The starting design was a 63-residue helical minibinder directed against a DUF3626 domain-containing protein. All structures and changes in binding described here were predicted by computation, and none was observed in an experiment.

The target sequence, possibly a single domain of the protein: MSVTLQFHPDWPYAGGLVIESLARDGTYRSQFETGTSNGGLTAHPGGDRWWWESRLFGGRYDEAPAADRPVYGAWNRRRDPYGGAIRFGSAHLRLRAEVLERCTFCFPDSVLEPTDFGGQEMLPHLSAMADASGFDALDECVEAHVHGGVVIERDVEAVVLDPCFRNTSVEAAAADLGCAVEWHPGFRVATDGLDPSYRGQEYVDLARSLGDVLTPDVLGDAARSGDHDPQSVKRVWHYLARFGRSTAAA

The starting binder sequence: MAKSFEEQVEEIRERYREMVRRGESEEGFRAFFRELRALARENPGFYSLLRDLYEDYDPRFRF

Structure prediction before any mutation:
Amino acid sequence: MSVTLQFHPDWPYAGGLVIESLARDGTYRSQFETGTSNGGLTAHPGGDRWWWESRLFGGRYDEAPAADRPVYGAWNRRRDPYGGAIRFGSAHLRLRAEVLERCTFCFPDSVLEPTDFGGQEMLPHLSAMADASGFDALDECVEAHVHGGVVIERDVEAVVLDPCFRNTSVEAAAADLGCAVEWHPGFRVATDGLDPSYRGQEYVDLARSLGDVLTPDVLGDAARSGDHDPQSVKRVWHYLARFGRSTAAA
Amino acid sequence: MAKSFEEQVEEIRERYREMVRRGESEEGFRAFFRELRALARENPGFYSLLRDLYEDYDPRFRF
């Protein structure tokens, strides 16, 4: 069992693809370092993420440079081949076991301001809470905080990609990361029959406009096109993540 | 008549949309999310709604 860091490898970032930035930088950055929060409310001094970290980590980072702040991931308690928090991306970095010594964990995730928090000794307790939660399958992750940064060559055992990225620039960038490249069974869902009660009719309509079948590269094309509100594309990803996994009981 | 869970969810979504449309202040959004967080603590069924709206408001970035 390991910590996984989810991402969308072919979504736009810094003038290229997310995975190209990972390969170029050799690190996985904190939210404070990238400044990706809406309106600057959360991942800056005075924002919600700042206050959550101040409370959760006892002020440890209140005056720290952005690059020193923890990286967020999930404890992959079920050894899910898709990763521990698929809501947040089709691909993941699987961290090496020794990284656990510098991780903290909580459940529920920080958005609910949890009180059950600690190191790896807490994982049996937090996993039991997650298993008993009754949360939607996309929302039941045990949140992980990686202190001391994530350097891909040092800390990452493998990058795990959707097969739709074979023989693409995503695979080429993954080969430059300095870790093993692995493949999960793939995300795929037909757009006919998506249930509007899950996220809304407008997102079912968007999904159908993208094609008869969703795969992560279809979503990446939509994200890069500039034709769609990025949050709407994210909601279509929720449909693909929730309903598009390969099941063992097929 | 008491509102169904689905009716409550849709009312909260529409309130959020209206706040976006009118250019609500950061303080107003913070208050909205504080209320929604309290609701989700009392009723875990609202947790997905909290995640969805908060991620619309302040998307997490994971590489």
């Amino acid at each position: 069992m390991s910590v996984t860091l989810q991402f969308h490898p072919d979504w736009p970032y810094a003038g290229g693809l997310v995975i190209e930035s990972l390969a170029r930088d050799g690190t996985y950055r904190s939210q404070f370092e990238t400044g990706t929060s809406n309106g600057g409310l959360t991942a800056h001094p005075g924002g919600d993420r700042w206050w959550w970290e101040s409370r959760l980590f006892g002020g440890r980072y209140d005056e720290a440079p952005a690059a020193d702040r923890p990286v967020y991931g999930a404890w992959n308690r079920r050894r899910d081949p898709y990763g521990g928090a698929i809501r947040f991306g089709s691909a993941h970095l699987r961290l090496r076991a020794e990284v656990l010594e510098r991780c903290t964990f909580c459940f529920p995730d920080s958005v609910l301001e949890p009180t059950d928090f600690g190191g790896q000794e807490m994982l049996p307790h937090l996993s039991a809470m997650a298993d008993a939660s009754g949360f939607d399958a996309l929302d039941e992750c045990v949140e992980a905080h990686v202190h001391g940064g994530v350097v891909i060559e040092r800390d990452v055992e493998a990058v795990v990609l959707d097969p739709c990225f074979r023989n693409t620039s995503v695979e080429a960038a993954a080969a430059d990361l300095g870790c093993a490249v692995e493949w999960h069974p793939g995300f795929r869902v037909a757009t006919d029959g998506l249930d509007p009660s899950y996220r809304g009719q407008e997102y079912v309509d968007l999904a159908r406009s993208l094609g008869d079948v969703l795969t992560p590269d279809v979503l990446g094309d939509a994200a890069r096109s500039g034709d769609h509100d990025p949050q709407s594309v994210k909601r279509v990803w929720h449909y693909l993540a929730r309903f598009g996994r390969s099941t063992a009981a097929a | 008549m008491a509102k169904s869970f689905e009716e409550q969810v849709e009312e909260i979504r529409e309130r959020y949309r209206e706040m976006v449309r009118r250019g609500e202040s950061e303080e107003g959004f913070r208050a909205f999310f504080r209320e929604l967080r309290a609701l989700a603590r009392e009723n875990p069924g609202f947790y997905s709604l909290l995640r969805d709206l908060y991620e619309d408001y302040d998307p997490r970035f994971r590489f």

The binder rested mainly on its third helix. There, Y47 and L50 lay against target L112, Y54 met target D48, W52 and V111, and the acidic D52, E55 and D56 faced a basic patch that included target R87, R199 and R235. From the second helix, R30 paired with target D48, while R37 and R41 paired with target E113. The binder's C-terminal loop extended over target Y13, Y28 and F88.

## Trial 1: Positions 37 and 58

Once R37->M and D58->Y were introduced, the predicted interaction with the target weakened, and the starting design remained the running best. Binder R37 had formed a salt bridge with target E113 and a hydrogen bond to the V111 backbone, while binder D58 had bonded to target T42. Methionine cannot reproduce arginine's polar interactions, and tyrosine is much bulkier than aspartate. The variant could not be placed reliably, so its contacts were unknown.

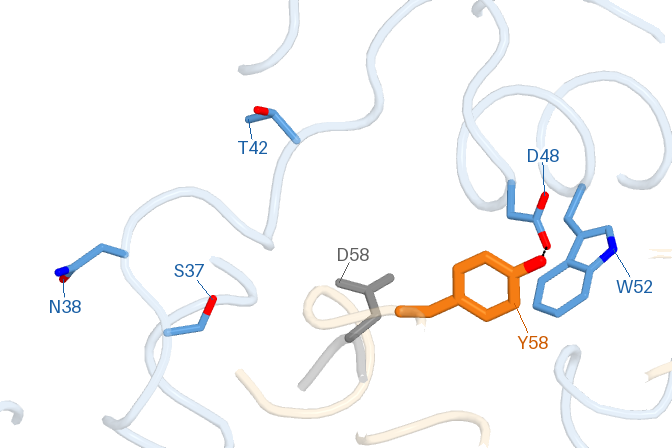
Binder D58->Y near target T42, D48 and W52, with the old side chain in gray, the new one in orange and target residues in blue. The close-ups each come from a single predicted structure, whose polar contacts are dashed; the description keeps to bonds found in a majority of the models.

## Trial 2: Positions 44, 54 and 62

The modelled interaction between the target and the P44->F, Y54->N, R62->W variant suffered. Binder Y54 had hydrogen-bonded to target D48 and rested against W52 and V111, whereas the shorter asparagine reached only V111. Binder F44 met target F135 as proline had, and binder W62 gave up target F88 to graze F7 and V18. Losing the ring at position 54 was a plausible cause, although it was not isolated.

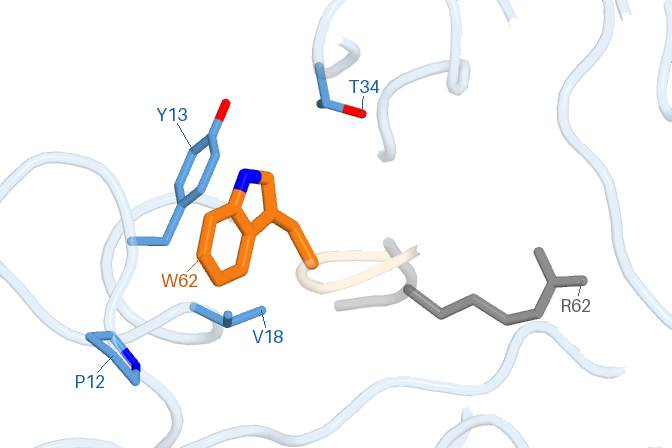
Binder R62->W near target P12, Y13, V18 and T34, with the old binder superimposed on the new pose.

## Trial 3: Positions 41, 47 and 54

R41->Y, Y47->V and Y54->W in the binder, when compared with the running best, produced tighter predicted binding, and all were carried forward. Binder Y41 surrendered the salt bridge to target E113 but kept the hydrogen bond to the L112 backbone and added packing against P108 and L112. Binder V47 lost a hydrogen bond to target D109 while staying against L112, F135 and D139. Binder W54 no longer hydrogen-bonded to target D48, but its broader ring covered T42 as well as D48, W52 and V111. Added packing may have outweighed the polar losses.

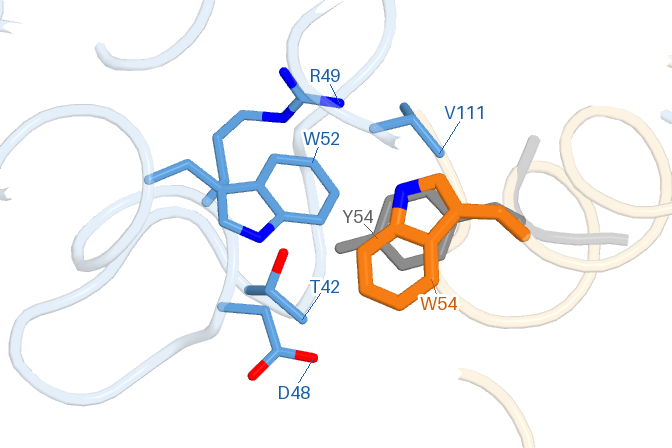
Binder Y54->W among target T42, D48, W52 and V111.

## Trial 4: Positions 51 and 61

It was R51->K with F61->Y that was evaluated next, and the result, predicted to bind more tightly, became the running best. Binder R51 had paired with target D109 and D139 but lay close to the positively charged target R87. Lysine kept the D109 bridge and bonded to the D139 backbone, and its smaller charged group probably eased the repulsion. In the loop, binder Y61 settled against target Y72 and F88, whereas phenylalanine had touched G40.

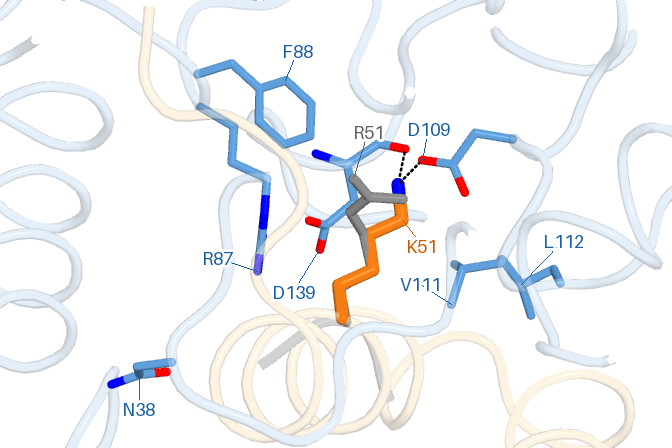
Binder R51->K beside target R87, D109, V111 and D139.

## Trial 5: Positions 50, 56 and 63

Once L50->R, D56->P and F63->Y were introduced, the computed interaction weakened. Binder R50 stayed against target L112 and bonded to the V111 backbone, while binder R37 lost its own bond there. Binder P56 gained contact with target N38, and binder Y63 with the backbone of target R29, but binder D58 let go of target T42. Proline lacks the amide hydrogen that a helix uses, so it may have disturbed the turn carrying D58.

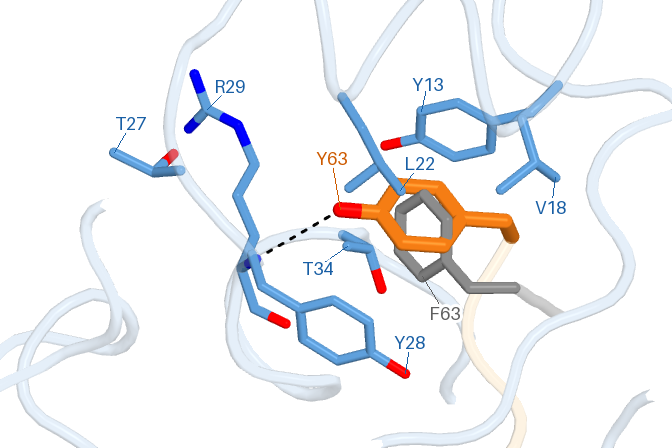
Binder F63->Y near target Y13, V18, L22 and R29, with the old binder superimposed on the new pose.

## Trial 6: Positions 41, 55 and 62

The predicted interaction between the target and the Y41->W, E55->Q, R62->E variant was essentially unaffected, so the running best stood. Binder W41 preserved the hydrogen bond to the backbone of target L112. Binder Q55 replaced salt bridges to target R87 and R235 with hydrogen bonds to R87 and H238, suggesting that a neutral polar group could serve there. Binder position 62 left target T36 and only brushed F88.

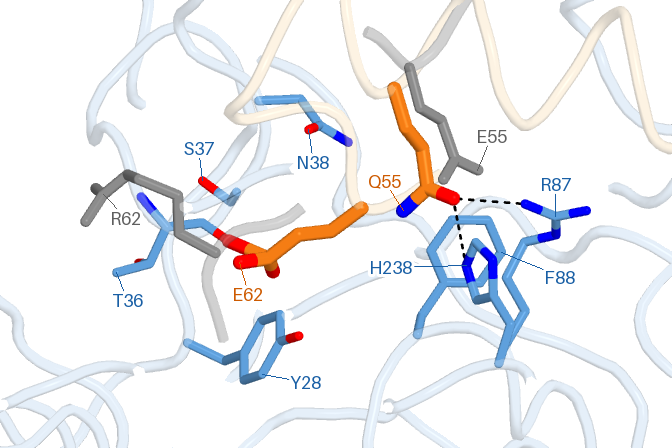
Binder E55->Q and R62->E with target T36, R87, F88 and H238.

## Trial 7: Positions 41 and 50

Y41->W and L50->M produced modelled binding about equivalent to that of the running best, and neither was kept. Binder W41 again bonded to the backbone of target L112, consistent with an indole NH standing in for the tyrosine hydroxyl, and it leaned on target P108. Binder M50 only skimmed target V111 and L112, where leucine had packed against L112, with no evident net cost.

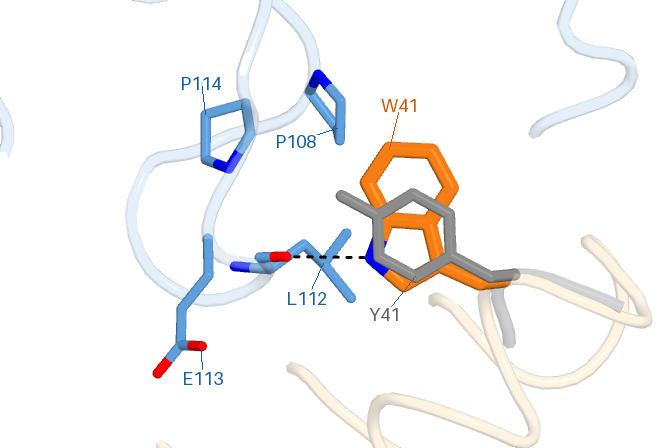
Binder Y41->W beside target P108, L112, E113 and P114.

## Trial 8: Positions 41 and 51

The pair evaluated was Y41->F and K51->R, and the resulting design was predicted to bind more loosely than the running best. Without the hydroxyl, binder F41 lost the bond to the backbone of target L112 and had no lasting contact. Binder R51 bridged to target D109 and D139 but returned a larger cationic group to the side of R87, and binder Y61 left target F88. The missing hydrogen bond offered the clearest explanation, though arginine may have contributed.

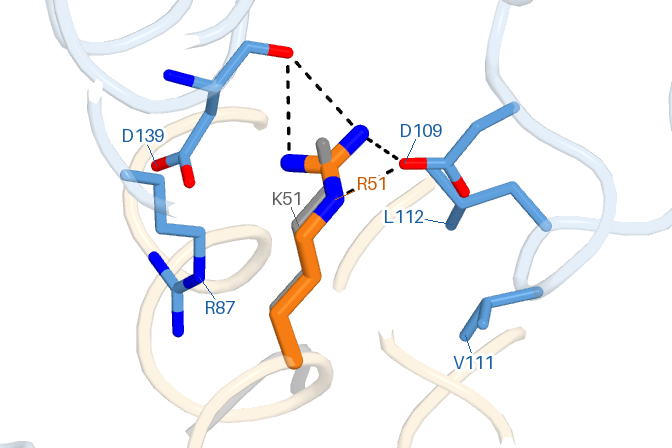
Binder K51->R among target R87, D109 and D139.

## Trial 9: Positions 52 and 54

With D52->E and W54->V in place, the predicted interaction weakened sharply, and the binder shifted on the target. Binder D52 had formed salt bridges with target R87 and R199, but glutamate, despite its identical charge, merely grazed R235. Binder V54 retained target V111 and left T42, D48 and W52 uncovered. As with asparagine earlier, a small side chain seemed unable to span this surface.

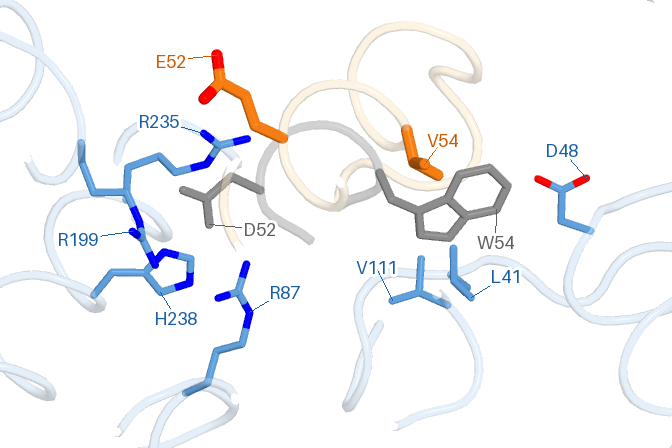
Binder W54->V and D52->E with target D48, R87, V111, R199 and R235.

## Trial 10: Positions 41, 54 and 60

The computed interaction between the target and the Y41->R, W54->Y, R60->S variant was little changed, and the variant was not adopted. Binder R41 held the backbone of target L112 and regained the E113 bridge. Binder Y54 bonded to target T42 and D48 while covering W52 and V111. Binder S60 gave up a salt bridge to target E143 but also escaped the like charge of R49, effects that may have cancelled.

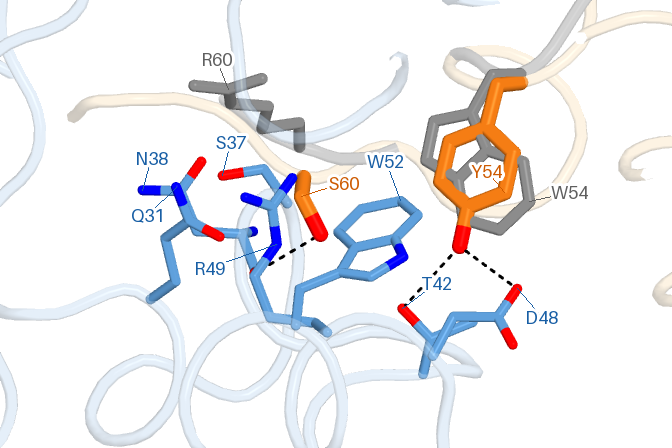
Binder R60->S and W54->Y with target Q31, T42, D48, R49 and W52.

## Trial 11: Positions 55 and 58

E55->V and D58->N, when compared with the running best, produced far looser predicted binding and a shifted pose. Binder V55 touched target Q231 but could not replace the salt bridges to R87 and R235. Binder D58 had engaged target T42, R49 and the L41 backbone, whereas the similarly sized asparagine found no stable partner. Removing both carboxylates probably unfastened this end of the helix, and binder R30 also lost its bridge to target D48.

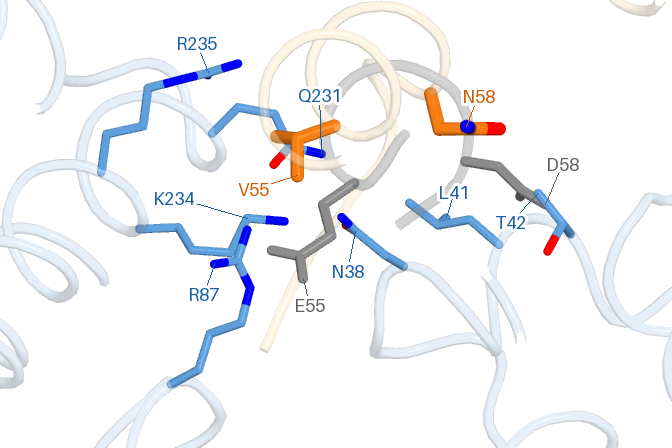
Binder E55->V and D58->N with target L41, T42, R87, Q231 and R235.

## Trial 12: Positions 50 and 52

It was L50->V with D52->I that was evaluated, and the design was expected to bind about as tightly as the running best, which was retained. Binder V50 still met target L112. Binder I52 forfeited the salt bridges to target R87 and R199, yet kept the packing against R199 and R235 and the backbone hydrogen bond to R235. Set beside the glutamate variant, this suggested that fit mattered more than charge at position 52.

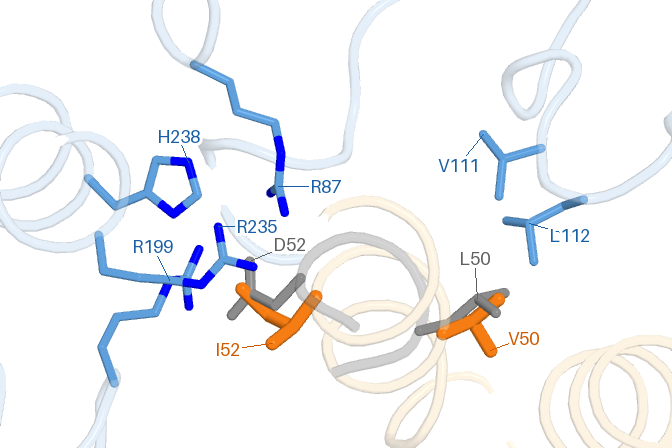
Binder D52->I and L50->V with target R87, L112, R199 and R235.

## Trial 13: Positions 51 and 59

Once K51->M and P59->S were introduced, the modelled interaction strengthened, and both entered the running best. Binder M51 lost lysine's salt bridge to target D109 but lay against R87, D109 and D139. A flexible, neutral chain may suit a site that mixes both charges. Binder S59 rested on target Q231, which proline had scarcely reached, and may have relaxed the helix end. Salt bridges also appeared from binder R17 to target E202 and from binder D52 to target R235.

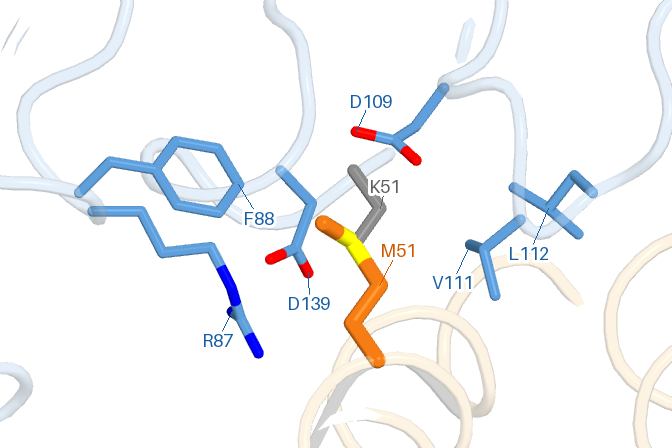
Binder K51->M among target R87, F88, D109 and D139.

## Trial 14: Positions 54, 56 and 58

The predicted interaction between the target and the W54->R, D56->R, D58->R variant suffered severely. In the running best, binder W54 covered the surface around target W52, binder D56 touched target Q231, and binder D58 bonded to the backbone of target G40, L41 and T42. No trustworthy placement emerged for the variant. Arginine is ill suited to accepting hydrogen bonds from backbone amides, and the added positive charge probably opposed the target's nearby arginines.

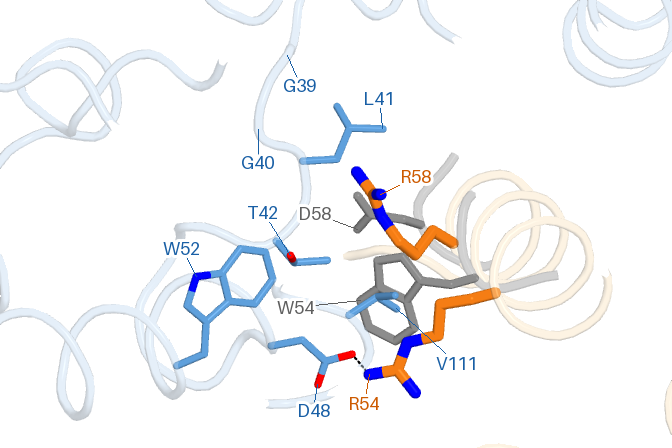
Binder D58->R and W54->R with target G40, L41, T42, D48 and W52.

## Trial 15: Positions 41 and 44

Y41->I and P44->F produced looser computed binding than the running best. Binder I41, whose side chain cannot donate a hydrogen bond, made only glancing contact with target L112, echoing the phenylalanine variant. Binder P44 had fitted against target G134 and F135, whereas the larger F44 met only F135. Binder R17 also lost its bridge to target E202. Either substitution could have been responsible.

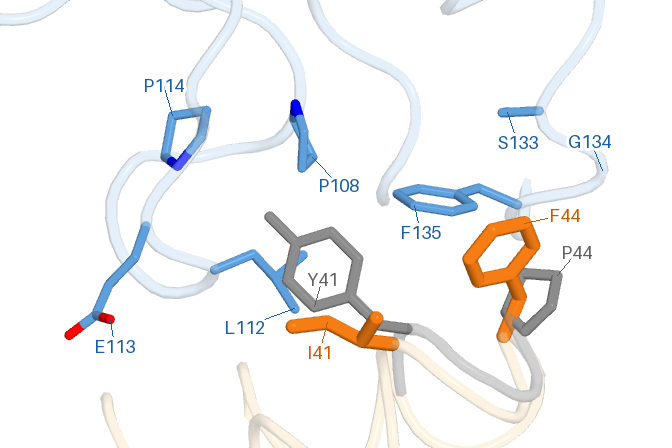
Binder P44->F and Y41->I with target P108, L112, G134 and F135.

## Trial 16: Positions 37, 52 and 56

The substitutions evaluated were R37->N, D52->N and D56->L, and the result was predicted to bind far more loosely than the running best. Binder N37 lost arginine's hold on target E113 and the V111 backbone. Binder N52 stayed against target R199 and R235 without salt bridges, and binder position 56 moved from target Q231 to R235. Since a neutral residue had been tolerated at position 52, the loss of R37 seemed a likelier cause, though reduced acidity may have added to it.

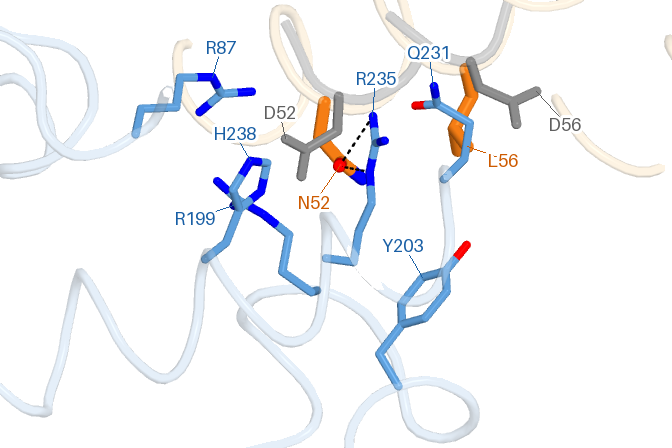
Binder D52->N and D56->L with target R87, R199, Q231 and R235.

## Trial 17: Positions 54 and 62

After W54->F and R62->Y were introduced, the predicted interaction persisted almost unaltered, and neither was kept. Binder F54 covered target T42, D48, W52 and V111 just as tryptophan had, implying that an aromatic ring sufficed without a hydrogen-bond donor. Binder Y62 lay against target G40, whereas arginine had only brushed target L41.

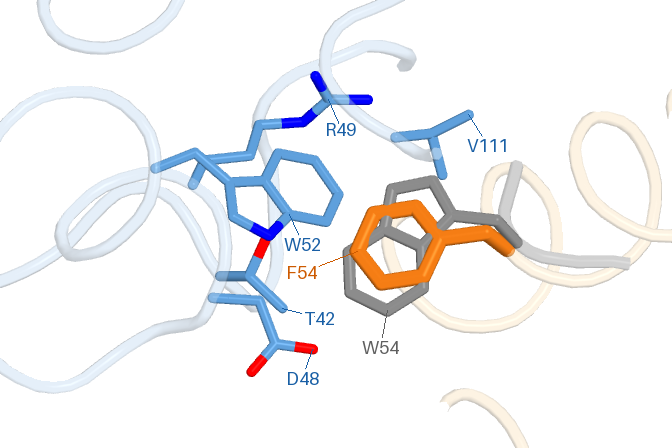
Binder W54->F among target T42, D48, W52 and V111.

## The final design and the target's preferences

The best design overall came from trial 13 and was predicted to bind far better than the start, with a confidently modelled interface. Its net substitutions were R41->Y, Y47->V, R51->M (by way of lysine), Y54->W, P59->S and F61->Y.

The final binder sequence: MAKSFEEQVEEIRERYREMVRRGESEEGFRAFFRELRALAYENPGFVSLLMDLWEDYDSRYRF

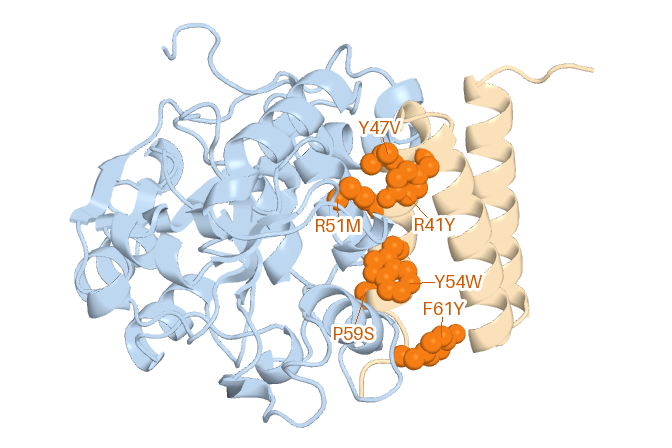
The whole final complex, with the target in pale blue, the binder in pale orange and side chains that differ from the start as orange spheres.

Because substitutions always came in groups, the preferences of single positions remained inferences. On the binder's second helix, the predictions favored arginine at 37, reaching target V111 and E113, and a long hydrogen-bond donor at 41 for the backbone of target L112, whether tyrosine, tryptophan or arginine. On the third helix, they favored an aromatic ring at 54 over target W52 and V111, aspartate at 58 against the target loop from G40 to T42, and methionine at 51 between target R87 and D109. Aliphatic residues at binder 47 and 50 suited target L112. Facing the target's arginines, binder 52 accepted aspartate or isoleucine, and binder 55 glutamate or glutamine.

The predictions argued against small or positively charged residues at binder 54, side chains without a donor at 41, phenylalanine in place of P44, and replacement of R37 or D58. Every variant that replaced binder D56 also fared worse, and removing several of the third helix's acidic residues at once consistently accompanied large losses in predicted binding.